User: Which surface does my nanobody cover on this XRE family transcriptional regulator from Nitrobacteraceae?

Target: MSAIWGTKTIDQWNNSSDTNRMVKKSQTSSEVWPSPRLIKAGRVLAGVDQATLASLAGITRQAVSVVETDSGEKMDPRRRKVLEAMQRTLEDEYGVEFFAASEDSGEGVRFRKSSKD

Starting nanobody: QVQLVESGGGSVQAGGSLRLSCAASGQTSRIRGYGWFRQAPGKEREGVAALIVKEGITYYADSVKGRFTVSLDNAKNTVYLQMNSLKPEDTALYYCAAILNLRPDLLNPGFYDYWGQGTQVTVSA

Backbone model:
Amino acid sequence: MSAIWGTKTIDQWNNSSDTNRMVKKSQTSSEVWPSPRLIKAGRVLAGVDQATLASLAGITRQAVSVVETDSGEKMDPRRRKVLEAMQRTLEDEYGVEFFAASEDSGEGVRFRKSSKD
Amino acid sequence: QVQLVESGGGSVQAGGSLRLSCAASGQTSRIRGYGWFRQAPGKEREGVAALIVKEGITYYADSVKGRFTVSLDNAKNTVYLQMNSLKPEDTALYYCAAILNLRPDLLNPGFYDYWGQGTQVTVSA
Repeated sequence: MSAIWGTKTIDQWNNSSDTNRMVKKSQTSSEVWPSPRLIKAGRVLAGVDQATLASLAGITRQAVSVVETDSGEKMDPRRRKVLEAMQRTLEDEYGVEFFAASEDSGEGVRFRKSSKD
Repeated sequence: QVQLVESGGGSVQAGGSLRLSCAASGQTSRIRGYGWFRQAPGKEREGVAALIVKEGITYYADSVKGRFTVSLDNAKNTVYLQMNSLKPEDTALYYCAAILNLRPDLLNPGFYDYWGQGTQVTVSA
């Protein structure tokens, strides 16, 4: 019915941004980004198996395996924390970078350019 | 900048033991892993052992498994290679190396960012 009167926050996002292409609420609040599939792509790019990633992230290999097959829709908070730990580990230890879709490109994953002084 | 200095090399009879040390200095908090590599005359440099700083995960070449142990004293920023049951085939110049971002196959020298000057190990029959 009338369900979304409390979404005045959408208007506030528009006020704070000049980008007309900013994705306001096209993703539901129940979808995570980077998605489990994109995070798995990051692990494969880094060449690290589930067991090693789990060890470095401080979680079980089973948790990694379960999360990598999750759709990313309506993830419970426990699984979301596992996904976040995986993402952080890939970024911090392997120099992996996730980038969202933009006007010029789709989403993806790549190695961050090394800054060797 | 990271500097690596190896020590502990020398001559030993077959069956003997040696412990190599590699002291890291400079921006050591950026180091994610260490590797030990070796190069015998006329041979290509090959990976011997590697260690991931976080969680202390280790990897070994098949030729040294069960005989060599890599370890890290993170407080001293010093990595060690304990070499037991040494064979004449282990004779080589041994290098310590550091990697800033982990990559597949940590025994691949091409991924490493910083290198020491090497320490000689000679094993007599």

Model: It covers a mostly helical patch around target Ala46, Leu56 and Asp92 to Gly95, plus Phe111 and the tail beyond it. Every structure and outcome here is computed, with no binding measured.

The binder's CDR3 makes most of the contacts, while CDR1 reaches target Glu93 and CDR2 lies against target Leu56. Numbering runs sequentially along each chain, not by an antibody scheme.

User: In the binder, what happens with isoleucine 52 to leucine, leucine 102 to threonine and arginine 103 to isoleucine?

Model: Computed binding goes down sharply, and no reliable pose emerges. In the baseline, binder Leu102 and Arg103 hydrogen-bond to the backbone of target Glu93 and Tyr94, respectively, while Ile52 only grazes the surface. The CDR3 replacements are therefore the likelier causes.

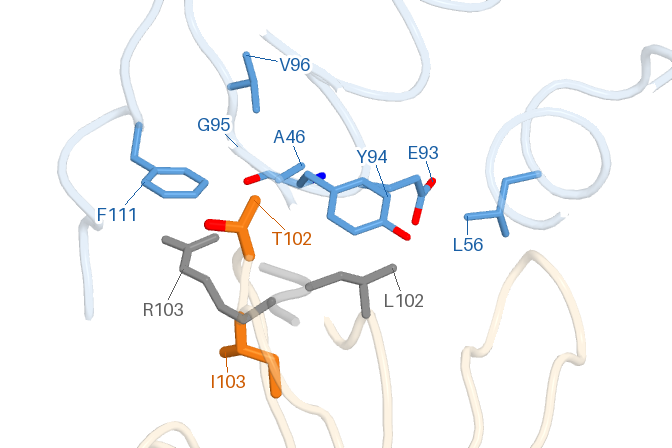
Leucine 102 to threonine and arginine 103 to isoleucine, overlaid on the baseline pose near target Glu93, Tyr94 and Phe111, with old side chains gray, new ones orange and target residues blue. The close-ups each come from a single predicted structure, whose polar contacts are dashed; the text follows the consensus of the predictions, so the two can differ.

User: And lysine 54 to asparagine, tyrosine 59 to tryptophan and arginine 103 to serine?

Model: The modelled interaction gets much weaker, leaving the binder's placement uncertain. Baseline Lys54 hydrogen-bonds to target Leu56's backbone, and Arg103 rests against target Phe111; shorter side chains may reach neither. Binder Tyr59 makes little contact to begin with.

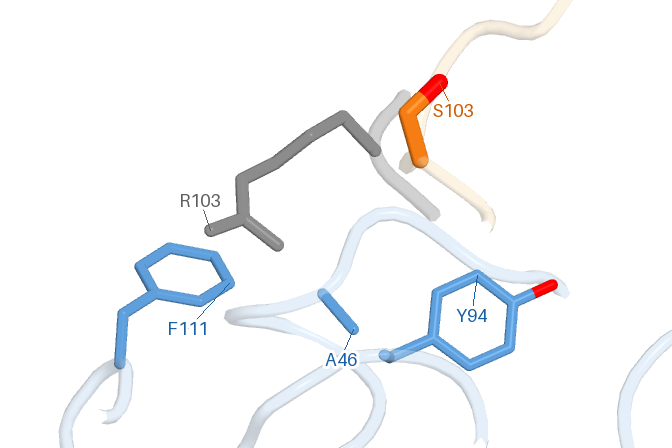
Arginine 103 to serine, near target Tyr94 and Phe111.

User: What about asparagine 101 to tyrosine?

Model: This replacement is predicted to stabilize the complex, and the design becomes the baseline. Tyrosine keeps the contacts with target Tyr94 and Gly95, reaches Ser114 and hydrogen-bonds to Arg112. Its long aromatic side chain seems to bridge the helical patch and the tail.

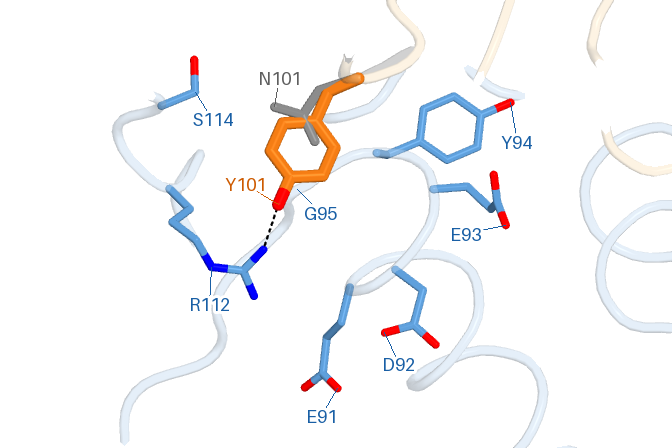
Asparagine 101 to tyrosine, near target Tyr94, Arg112 and Ser114.

User: Glutamate 55 to glycine, leucine 100 to glutamate and proline 104 to asparagine?

Model: Computed binding goes up, and all three carry forward. Where leucine lies against target Lys116, Glu100 meets target Ser114 and hydrogen-bonds to Ser115's side chain and backbone, suitable partners for a carboxylate. Binder Asn104 forms a backbone hydrogen bond with target Ala46, perhaps using the amide hydrogen that proline lacks.

Binder position 55 loses contact with target Leu56, and binder Arg30, Tyr101 and Tyr114 lose hydrogen bonds to the tail. The net gain belongs to the group.

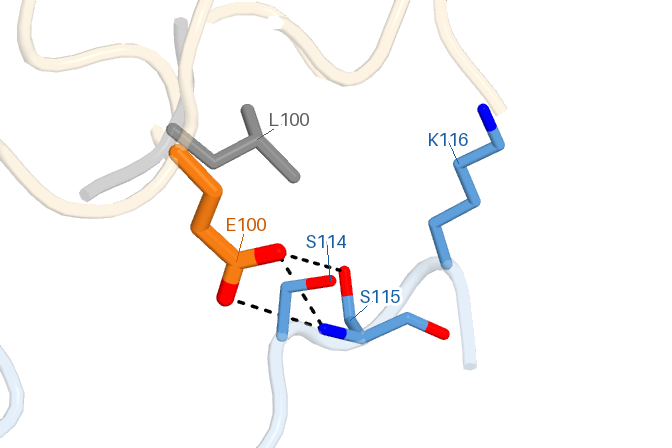
Leucine 100 to glutamate, near target Ser114, Ser115 and Lys116.

User: How about arginine 32 to histidine, tyrosine 101 to serine and arginine 103 to phenylalanine?

Model: Together they are predicted to destabilize the complex greatly, with no dependable pose. Both baseline arginines donate hydrogen bonds to the target backbone, at Asp92 and Tyr94. Phenylalanine's side chain cannot do that, and serine lacks tyrosine's reach, but their effects cannot be separated here.

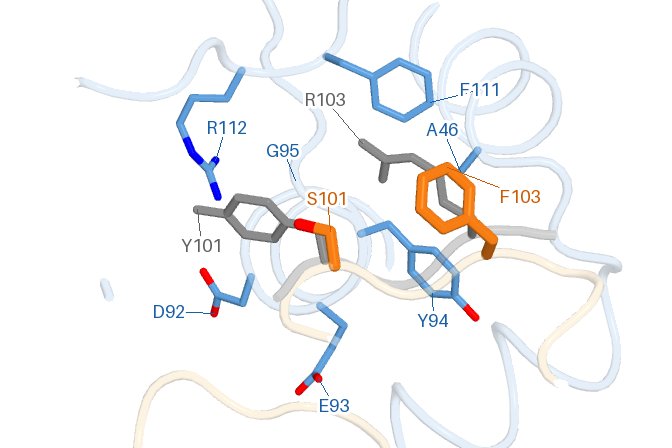
Tyrosine 101 to serine and arginine 103 to phenylalanine, near target Tyr94 and Phe111.

User: Arginine 103 to threonine alone?

Model: The modelled interaction gets weaker. Threonine only brushes target Ala46 and Tyr94, giving up the backbone hydrogen bond and the Phe111 contact. Binder Glu100 also loses much of its contact with the tail, suggesting that arginine helps position the loop.

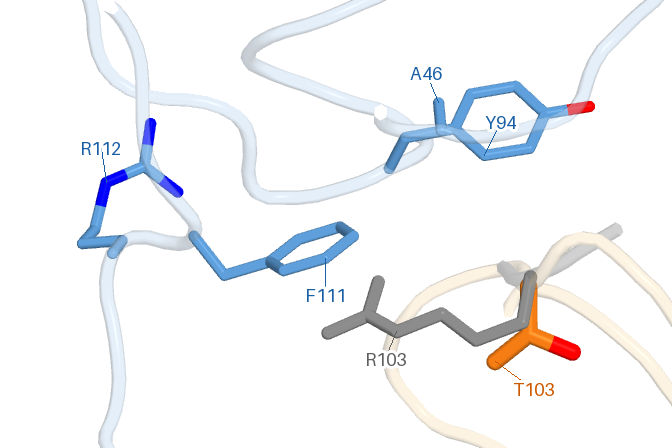
Arginine 103 to threonine, near target Ala46, Tyr94 and Phe111.

User: What does glycine 110 to aspartate do?

Model: Computed binding is essentially unchanged, so the baseline stays. Neither residue makes lasting contact with the target, although binder Glu100 gains a hydrogen bond to target Ser114.

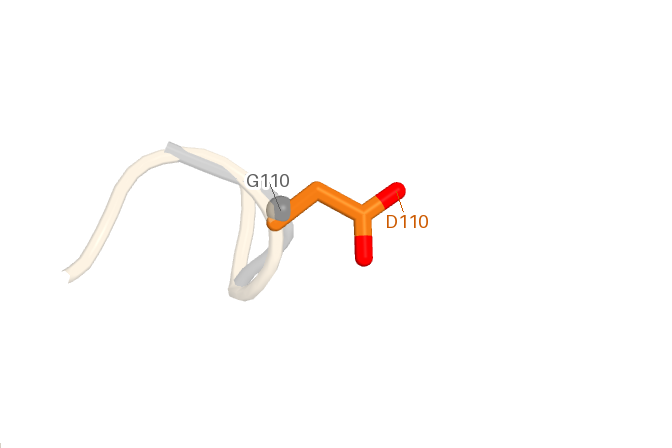
Glycine 110 to aspartate, with no target residue close enough to draw.

User: And glutamate 100 to leucine, tyrosine 101 to asparagine and asparagine 104 to proline?

Model: Restoring these starting residues is predicted to destabilize the complex. The hydrogen bonds to target Ser115 and Ala46 disappear. Binder Asn101 bonds to target Gly95's backbone and binder Arg32 gains a salt bridge with target Glu93, apparently without making up the loss.

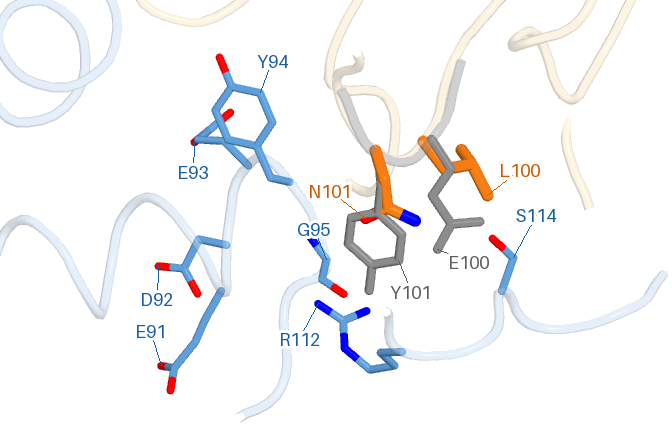
Tyrosine 101 to asparagine and glutamate 100 to leucine, near target Gly95 and Ser114.

User: Arginine 30 to isoleucine, asparagine 108 to tyrosine and glycine 110 to aspartate?

Model: The modelled interaction gets stronger, making this design the baseline. Isoleucine only skims target Ser115, which arginine lies against, and binder positions 108 and 110 have no persistent target contact before or after. These contacts do not explain the gain.

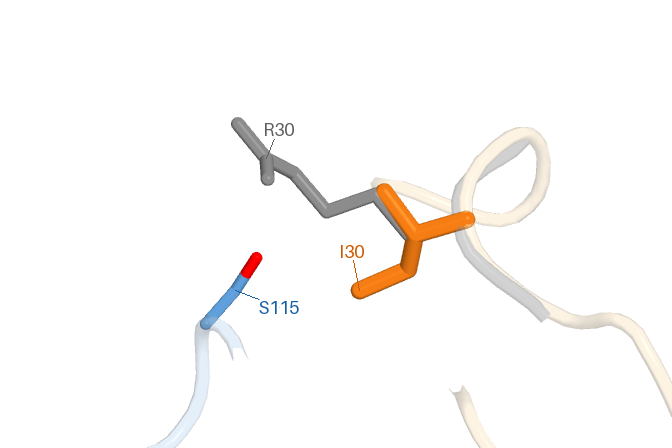
Arginine 30 to isoleucine, near target Ser115.

User: What about glutamate 100 to threonine?

Model: Computed binding goes down steeply. Threonine grazes target Ser114 and loses the hydrogen bonds to Ser115. Though polar, it is probably too short to stand in for glutamate.

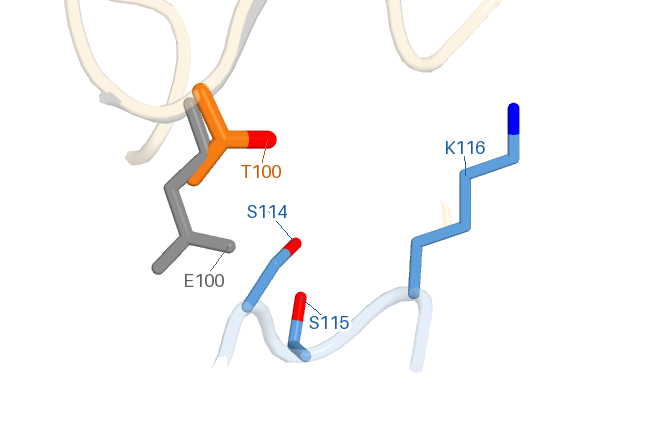
Glutamate 100 to threonine, near target Ser114 and Ser115.

User: Arginine 103 to methionine?

Model: This is predicted to destabilize the complex severely, and the binder cannot be placed reliably. Methionine is long and flexible but lacks the guanidinium group that bonds to target Tyr94's backbone, so length alone seems insufficient.

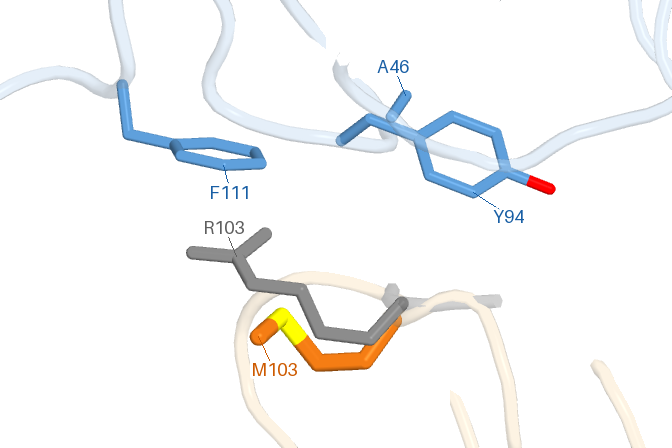
Arginine 103 to methionine, near target Tyr94 and Phe111.

User: How do isoleucine 99 to arginine, glutamate 100 to threonine and tyrosine 101 to leucine fare?

Model: The modelled interaction gets far weaker. Binder position 99 still has no stable target contact, Thr100 lets go of the tail, and Leu101 keeps only target Gly95. Binder Arg103 also loses its hydrogen bond, and new bonds elsewhere, including binder Tyr59 to target Thr52, do not compensate.

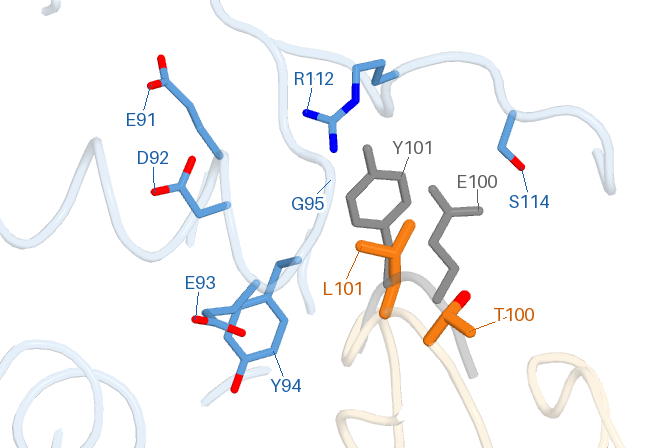
Tyrosine 101 to leucine and glutamate 100 to threonine, near target Gly95 and Ser114.

User: Glutamate 100 to threonine, tyrosine 101 to asparagine and aspartate 105 to glycine?

Model: Computed binding goes down by a wide margin. Binder positions 100 and 101 both lose the tail, with Asn101 retaining only target Tyr94. Neither residue at binder position 105 engages the target consistently. The threonine could account for the drop, given its effect alone.

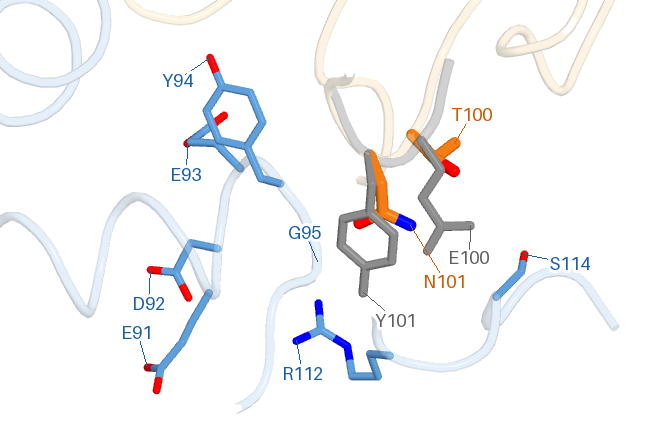
Tyrosine 101 to asparagine and glutamate 100 to threonine, near target Tyr94 and Ser114.

User: And glutamate 100 to leucine by itself?

Model: The modelled interaction gets weaker. Leucine's nonpolar side chain cannot hydrogen-bond to target Ser115 and hardly meets Ser114. Threonine loses the same bonds, so the contacts leave unexplained why leucine costs less.

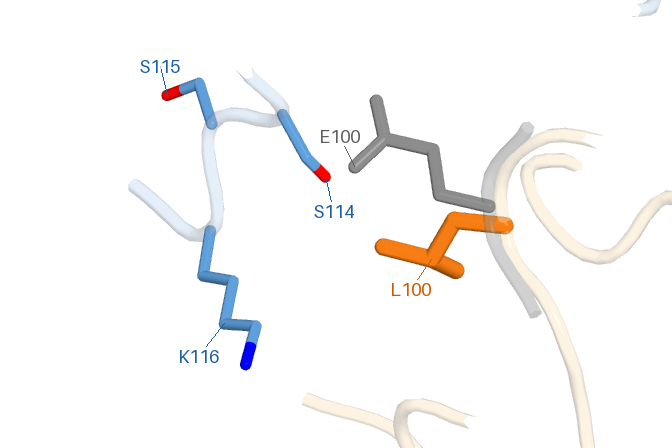
Glutamate 100 to leucine, near target Ser114 and Ser115.

User: Isoleucine 30 to methionine, tyrosine 101 to lysine and arginine 103 to tyrosine?

Model: These are predicted to destabilize the complex greatly, and no trustworthy pose results. Binder Ile30 has little contact to lose. Removing the two side chains that meet target Tyr94 probably matters more, and lysine might also be repelled by target Arg112.

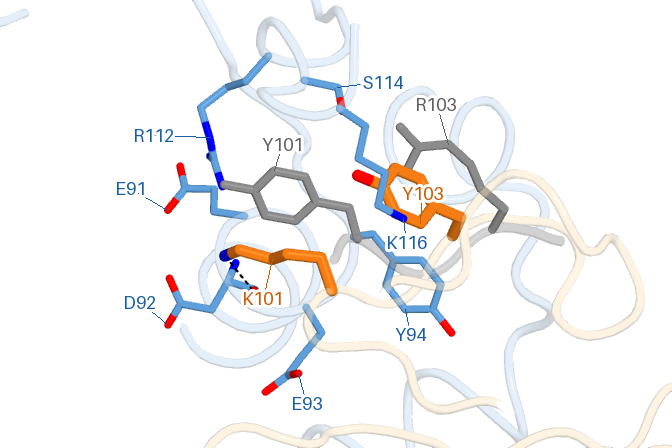
Tyrosine 101 to lysine and arginine 103 to tyrosine, near target Tyr94 and Arg112.

User: What about glutamate 100 to aspartate, tyrosine 101 to isoleucine and tyrosine 114 to glutamine?

Model: Computed binding goes down sharply. Aspartate keeps the charge but loses the tail, hinting that reach matters. Binder Ile101 retains only target Tyr94, binder Gln114 loses target Lys116, and binder Arg103's hydrogen bond disappears, so no single cause is established.

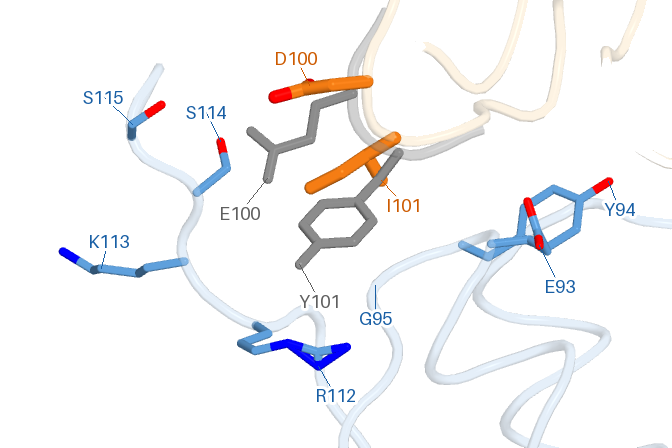
Tyrosine 101 to isoleucine and glutamate 100 to aspartate, near target Tyr94 and Ser115.

User: Aspartate 113 to glutamate?

Model: The modelled interaction holds about level, and the baseline keeps aspartate. Glutamate preserves the hydrogen bond from the binder's backbone to target Lys116 and adds one to target Ser114, without evident benefit.

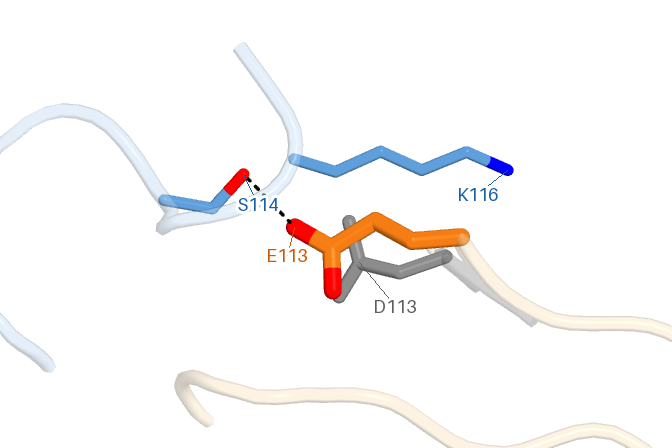
Aspartate 113 to glutamate, near target Ser114 and Lys116.

User: And aspartate 113 to tryptophan?

Model: Computed binding goes down. Tryptophan lies against target Lys116, but the backbone hydrogen bond that both acidic residues make is gone. The bulky ring may shift the backbone out of place.

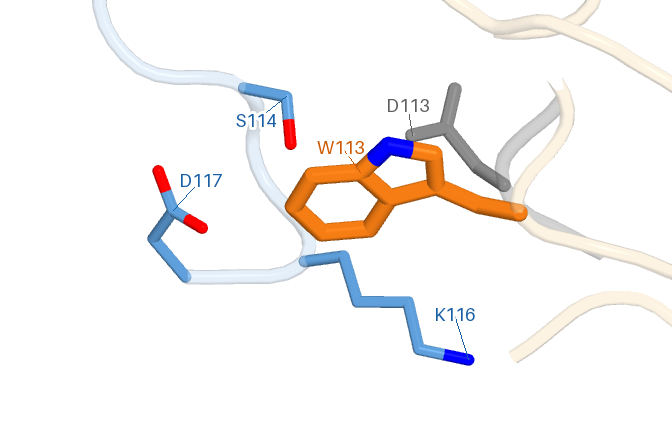
Aspartate 113 to tryptophan, near target Lys116 and Asp117.

User: Which design is best overall?

Model: The current baseline, whose computed binding is far above the starting nanobody's. It carries Ile30, Gly55, Glu100, Tyr101, Asn104, Tyr108 and Asp110.

Its sequence: QVQLVESGGGSVQAGGSLRLSCAASGQTSIIRGYGWFRQAPGKEREGVAALIVKGGITYYADSVKGRFTVSLDNAKNTVYLQMNSLKPEDTALYYCAAIEYLRNDLLYPDFYDYWGQGTQVTVSA

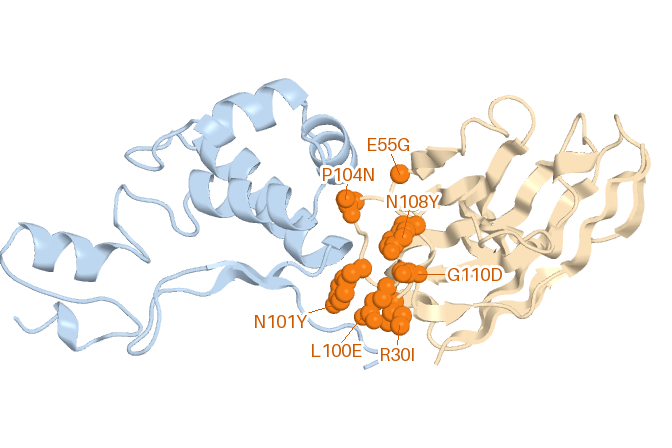
The whole final complex, with the target pale blue, the binder pale orange and side chains that differ from the start as orange spheres.

User: What does this target want from a binder?

Model: The predictions favor a CDR3 that hydrogen-bonds to exposed target backbone while spanning the helical patch and the tail. That means glutamate's long reach and carboxylate at position 100 for target Ser115, tyrosine's ring at 101 between target Tyr94 and Ser114, and arginine at 103 for target Tyr94's backbone and Phe111. At binder position 113, either acidic residue preserves the bond to target Lys116.

Binder Arg32, Lys54 and Leu102 also bond to the target backbone, though none is replaced alone, so their individual importance is less certain. The predictions disfavor short or nonpolar side chains at binder position 100, every tried substitute for Arg103, designs that give up Tyr101, and tryptophan at 113.